Scientist: A methionine sits on a helix in this site, with serines to one side and glutamates to the other. The target is phosphoenolpyruvate--glycerone phosphotransferase from the Terrabacteria group, possibly just one domain of it.

The target sequence is: MIGLAIISHSEKLAEGAAELTREMAQDVPVSFAGGTVDGRLGSSLEKIICAIESVYSDDGVIILFDLGSSVMTAEVAIENMEEYKRSKIHIVDAPLVEGAIVAAIEISSGKSIQEVLDTLKAYKLNKY

The starting 64-residue minibinder is: QTLDEMIDDLVEYVREHLGEDLAEMALREFREMKEMGMFSERVANRWMAFFEGEDEKRMKLLNQ

Predicted starting complex, target first:
């Protein structure tokens, strides 16, 4: 099953978005990463790697994010993963909350990664 | 140039153009990347381009 990873500079924001998304599609793997290791605003590369890997499968992962700096850190995380995983991990420039909900519903309905990615293109924000 | 010197250059740019709080946040993140063996000149260059872009967006807003 395709997994969702929600990444933010705020742990509270990431967790809240994940909670709402899981309510809309309880069968979909959803993880989150936000804040530093000690709970401050910021990000942690270790947290982001763990969040991606916790929902990773051969079906792939969709990453949603709040701000462009979260993408920069997520790209570092992906680049340091095994080669066969990288092509299956997708960072999507869509609204965090609306995009996560739409993606989760489509995943739960059995759509392919490409179908979900095509749907999310309609929401593109150019955040970075 | 060493990785520490690259980090110092990035953080100083952020401090001067974007502010002290963001500079401290960036410093912690780059140090974590370095400790995990995931910081490089390529990463430094991408982050510098990102920060320069954020500064340019701010300047456009202030001039509008």

Colleague: That methionine is the target's M72, and the binder's W47 and F50 rest against it. Every structure and change in binding we discuss is computed, not measured. Each round mutates the parent sequence, meaning the best binder so far, and is judged against it.

Scientist: In the binder's second helix, E29 hydrogen-bonds to target S43. Does binding get worse or better with E29->T?

Colleague: Most likely neither, by the prediction. T29 only grazes target S43 and T73, while binder R28 gains a hydrogen bond to the backbone of target L41, perhaps offsetting the lost bond. The parent sequence stays.

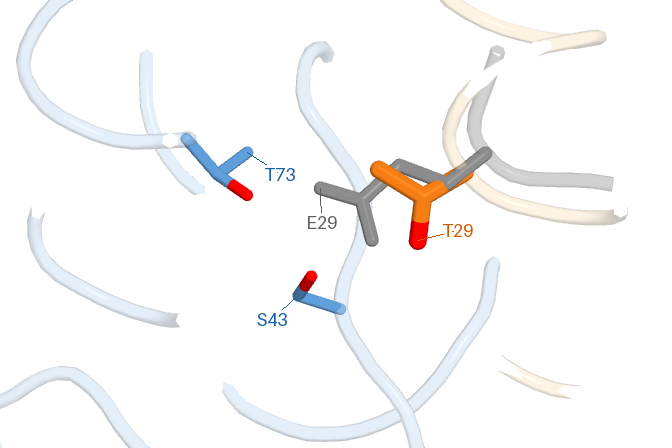
E29->T beside target S43 and T73, with the old side chain gray, the new one orange and target residues blue. The close-ups each come from a single predicted structure, whose polar contacts are dashed; some don't hold up in repeat predictions, and the text doesn't count them.

Scientist: In the third helix, R46 forms salt bridges with target E75 and E79, W47 lies against S69 and M72, and F50 covers G68, S69 and M72. Say what R46->H + W47->S + F50->N does to the interaction.

Colleague: It is predicted to loosen it, and no reliable pose emerges. Trading large aromatics for small polar groups probably uncovers target M72, but the arginine's charge goes too, so the causes are entangled.

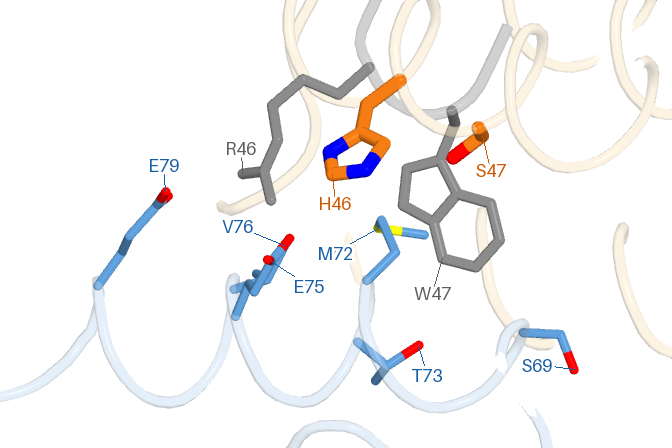
R46->H and W47->S with target S69, M72, E75 and E79.

Scientist: Binder M25, in the second helix, touches target L41 and G42, and V43, in the third, touches V76. Does M25->F + V43->F + W47->L bind more tightly or more loosely than the parent sequence?

Colleague: Far more loosely, as modelled, with no dependable placement. The phenylalanines may crowd the interface, while leucine offers less surface than tryptophan.

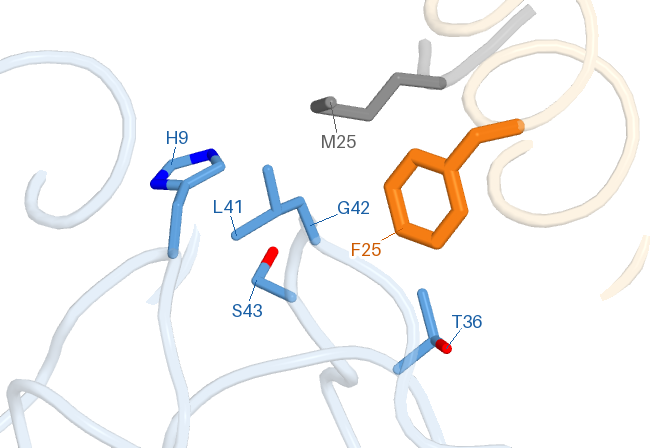
M25->F, laid onto the earlier design's pose, near target H9, L41 and G42.

Scientist: The binder's loop residue M38 nestles against target L45, I49 and N80. Is binding worse or better with M25->Y + M38->N + V43->Y?

Colleague: Much worse, the prediction says, and the pose is uncertain. Polar asparagine seems a poor partner for leucine and isoleucine, though either tyrosine could also be hard to accommodate.

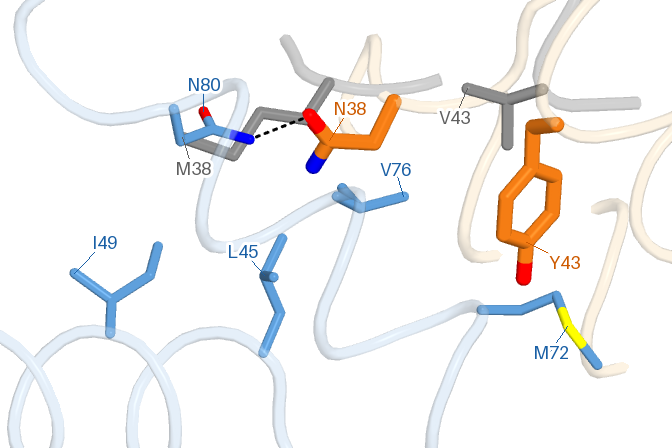
M38->N and V43->Y with target L45, I49, V76 and N80.

Scientist: What does M25->Q + R46->M + W47->Q do? Those residues meet the target around L41, E75 and M72, respectively.

Colleague: It greatly loosens the computed interaction, leaving no trustworthy contacts to read. The glutamines put polar groups where greasy side chains sit, and methionine cannot form salt bridges; any of these could contribute.

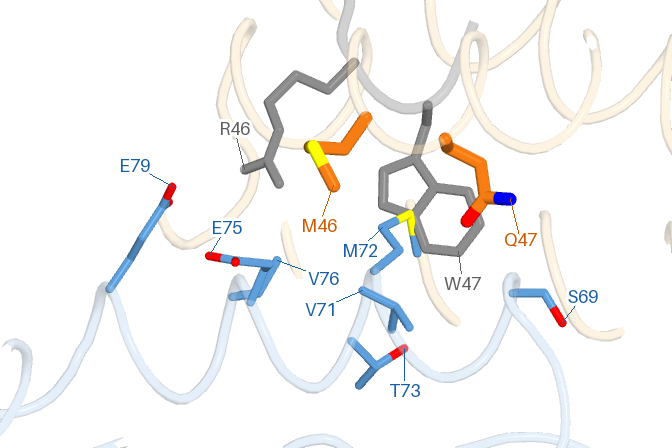
W47->Q and R46->M with target S69, M72, E75 and E79.

Scientist: M38->V + R46->D changes the loop contact with target L45 and the partner of target E75 and E79. Tighter or looser?

Colleague: Looser in the prediction, again without a settled pose. Aspartate would plausibly repel those glutamates, and valine may lack methionine's reach.

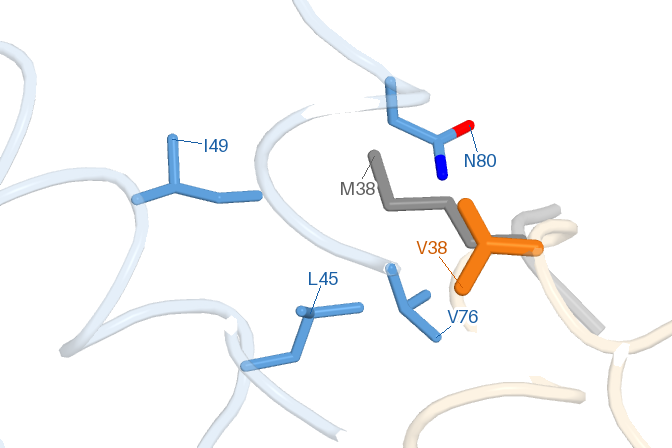
M38->V with target L45, I49, V76 and N80.

Scientist: Binder R28, in the second helix, sits near the like-charged target R40. E29 bonds to target S43, and G53, in the third helix, has no stable contact. Does R28->P + E29->T + G53->R make binding worse or better?

Colleague: Better, by the prediction, and this becomes the parent sequence. P28 brushes target T36, T29 rests on S43 and hydrogen-bonds to its backbone, and R53 finds no lasting partner. Since E29->T alone changes little, relief of the repulsion with target R40 is a reasonable guess, but no variant isolates it.

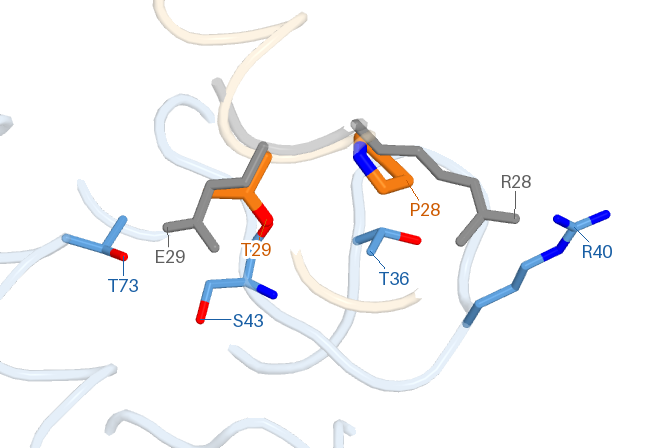
E29->T and R28->P with target T36, R40, S43 and T73.

Scientist: In the second helix, E32 hydrogen-bonds to target S44 and the backbone of L45 and E46, and M33 touches L45, T73 and V76. In the third, R42 pairs with target E79. Say what E32->W + M33->W + R42->Y does.

Colleague: It sharply loosens the predicted interaction, and the binder cannot be placed with confidence. Tryptophan cannot accept hydrogen bonds as a carboxylate does, and the added bulk may not fit around target L45.

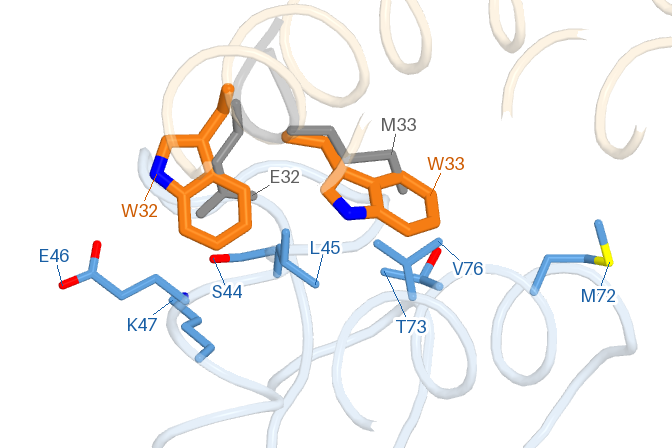
E32->W and M33->W, laid onto the earlier design's pose, near target S44, L45, E46 and V76.

Scientist: A26, in the second helix, makes no consistent contact. Does A26->Y bind more tightly or more loosely?

Colleague: More tightly, as computed, so it is carried forward. Y26 lies against target S69 and hydrogen-bonds to it. Tyrosine apparently spans a gap that alanine cannot, bringing a hydroxyl to a polar partner.

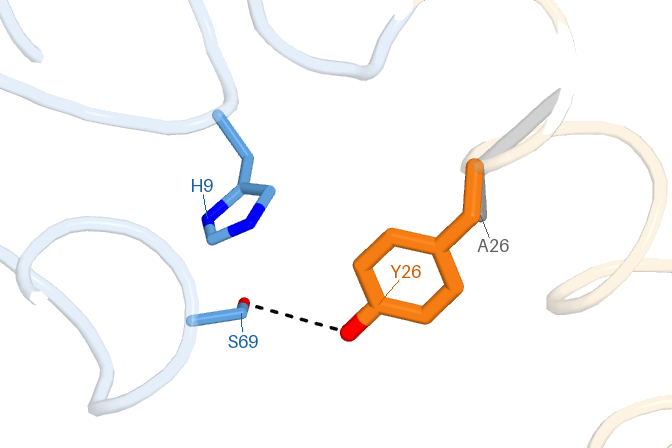
A26->Y with target H9 and S69.

Scientist: Binder Y26, W47 and F50 now all meet target S69, and W47 also reaches M72 and T73. Worse or better with Y26->L + W47->N + F50->M?

Colleague: Worse is the expectation. L26 only skims target H9 and S69, N47 keeps just M72, and M50 retains the phenylalanine's partners. Binder M38 also loses target I49, and R46 loses E79. New hydrogen bonds, from binder T29 to target S43 and binder K57 to the backbone of target N126, seem not to make up for the lost contacts.

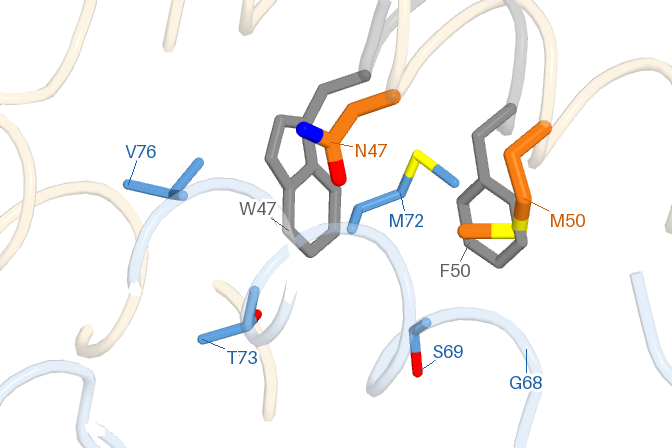
F50->M and W47->N with target G68, S69, M72 and T73.

Scientist: What does F50->Y alone do, where the ring covers target G68, S69 and M72?

Colleague: Nothing notable; the modelled interaction holds, and F50 stays. Y50 keeps that packing and adds a hydrogen bond to the backbone of target S69, which may only repay the cost of taking its hydroxyl out of water.

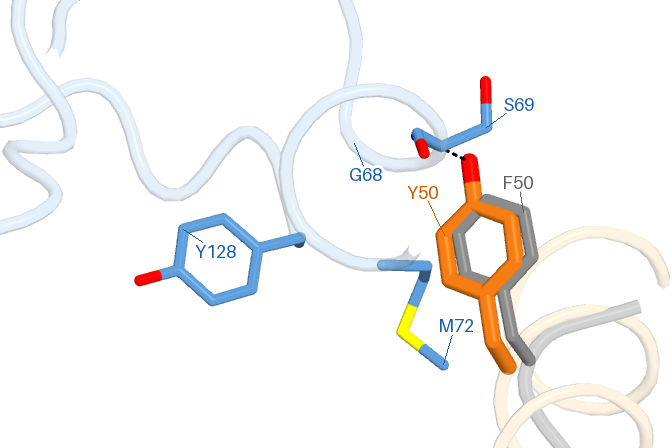
F50->Y with target G68, S69, M72 and Y128.

Scientist: R42->W + V43->R + F50->L alters the third helix where it meets target E79, V76 and M72. Tighter or looser than the parent sequence?

Colleague: Far looser, by the prediction. W42 hardly reaches target E79, while R43 forms a salt bridge with it and still touches V76. L50 keeps the ring's partners. Elsewhere, binder R46 loses target E79, M38 loses I49 and W47 loses T73, although contacts appear with target E79, M72 and N126. A charge against hydrophobic V76 may be costly, but the contacts don't fully explain so large a drop.

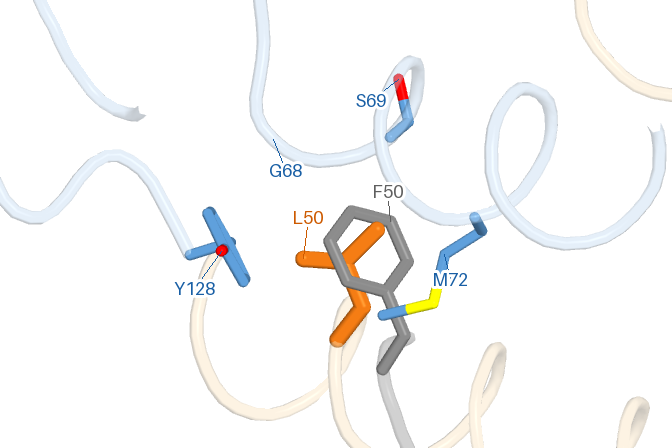
F50->L with target G68, S69, M72 and Y128.

Scientist: Binder E32 bonds to target S44 and the neighboring backbone, close to the like-charged E46. Is binding worse or better with E32->D?

Colleague: Worse, as predicted. D32 holds no steady contact, and binder M33 loses target T73. The charge is unchanged, so reach is the likely issue: aspartate is a methylene shorter and apparently cannot make those hydrogen bonds.

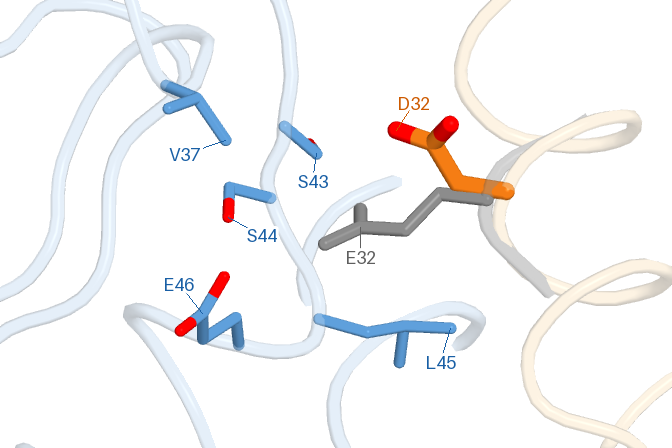
E32->D with target S44, L45 and E46.

Scientist: Say what R46->K does, given the arginine's salt bridges to target E75 and E79.

Colleague: The computed interaction holds, and R46 stays. Lysine keeps only the bridge to target E79, suggesting that a positive charge here is enough and the E75 bridge adds little.

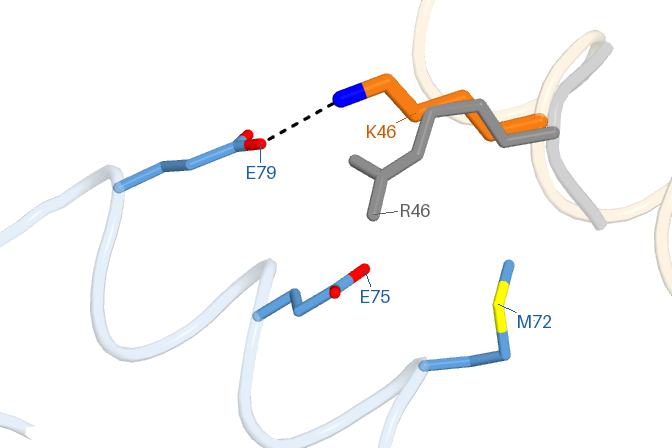
R46->K with target M72, E75 and E79.

Scientist: Binder R42 also pairs with target E79. Does R42->Q bind more tightly or more loosely?

Colleague: Neither; it is predicted to bind about as well, so the parent sequence is unchanged. Q42 has no persistent contact. The lost bridge may be worth little because binder R46 already serves that glutamate.

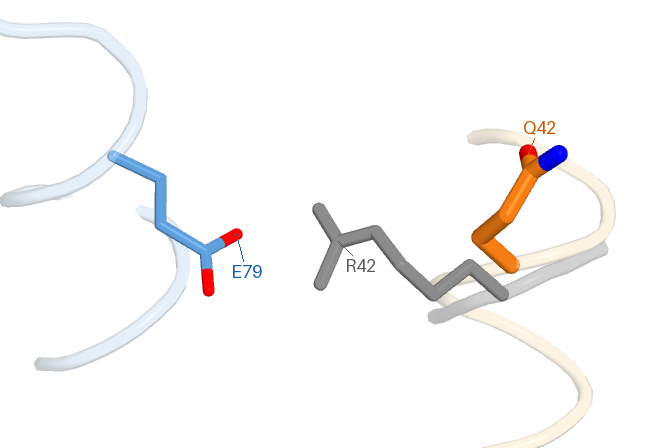
R42->Q with target E79.

Scientist: Binder T29 hydrogen-bonds to the backbone of target S43. Does T29->K make things worse or better?

Colleague: Much worse, in the model. K29 hydrogen-bonds to target S43 and T73, but binder M25 loses target L41, and both M33 and W47 lose T73. Glutamate is tolerated here in the starting design, so length alone is an unlikely cause. Lysine's charged tip may intrude near target T73 and displace the neighboring packing.

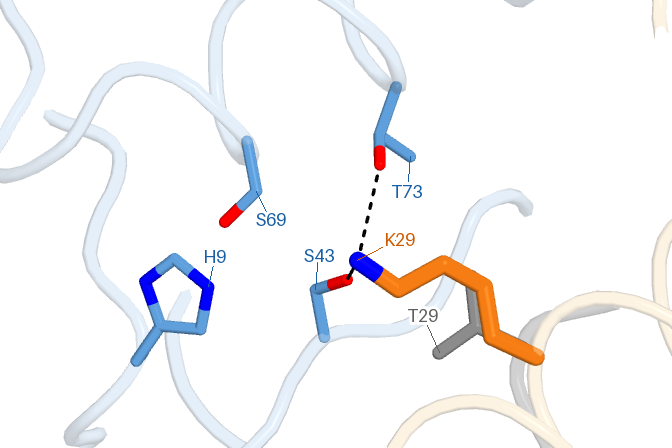
T29->K with target H9, S43, S69 and T73.

Scientist: L18, in the binder's first helix, has no regular target contact, while M38 sits against target L45, I49 and N80. What does L18->F + M38->W do?

Colleague: It tightens the predicted interaction, and both mutations are kept. W38 retains those partners, adds target V76 and hydrogen-bonds to N80. A broad ring with an NH plausibly suits a greasy patch with a polar edge. F18 makes no steady contact, but an indirect contribution cannot be excluded.

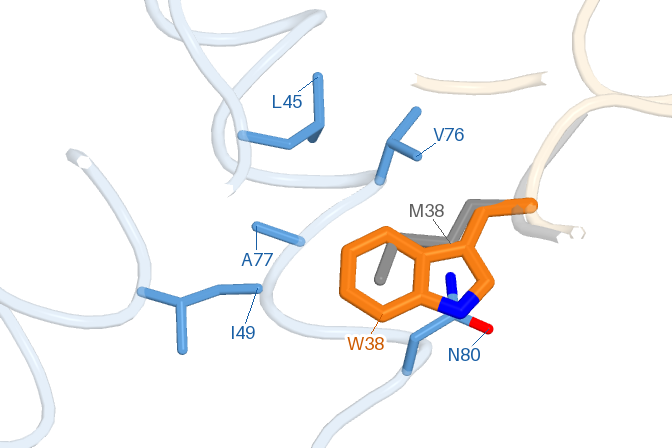
M38->W with target L45, I49, V76 and N80.

Scientist: Which design comes out best overall?

Colleague: That one, carrying L18->F + A26->Y + R28->P + E29->T + M38->W + G53->R. Its predicted binding is far better than the starting design's, and its interface is modelled with confidence.

Its sequence is: QTLDEMIDDLVEYVREHFGEDLAEMYLPTFREMKEMGWFSERVANRWMAFFEREDEKRMKLLNQ

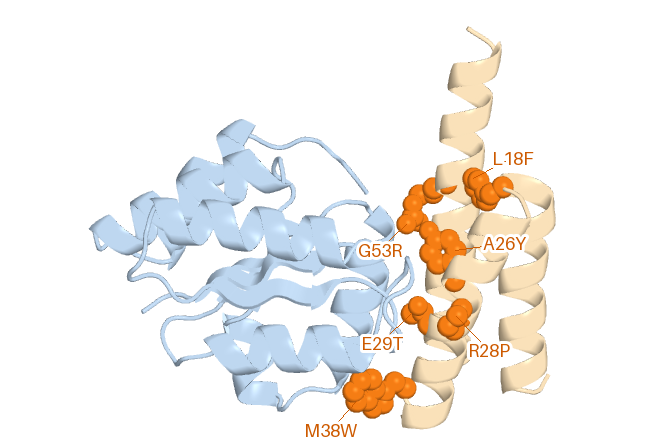
The whole final complex, with the target pale blue, the binder pale orange and side chains that differ from the start as orange spheres.

Scientist: So what does this target want from a binder?

Colleague: The predictions favor broad hydrophobic cover with well-placed hydrogen bonds. Binder M33, M36, W38 and V43 cover the target's L45, I49 and V76 patch, W47 and F50 cover M72 and S69, and M25 lies against H9, L41 and G42. For hydrogen bonds, they favor tyrosine at binder position 26, glutamate's full reach at 32, and threonine at 29 in the company of P28 and R53. Position 50 accepts phenylalanine or tyrosine, 46 accepts arginine or lysine opposite the target's glutamates, and the salt bridge from 42 looks dispensable.

They disfavor aspartate at 32 and lysine at 29. With less certainty, because these come only in combinations, they also disfavor replacing M25 or W47, putting bulky or charged residues at 43, shrinking 38, or removing the positive charge at 46.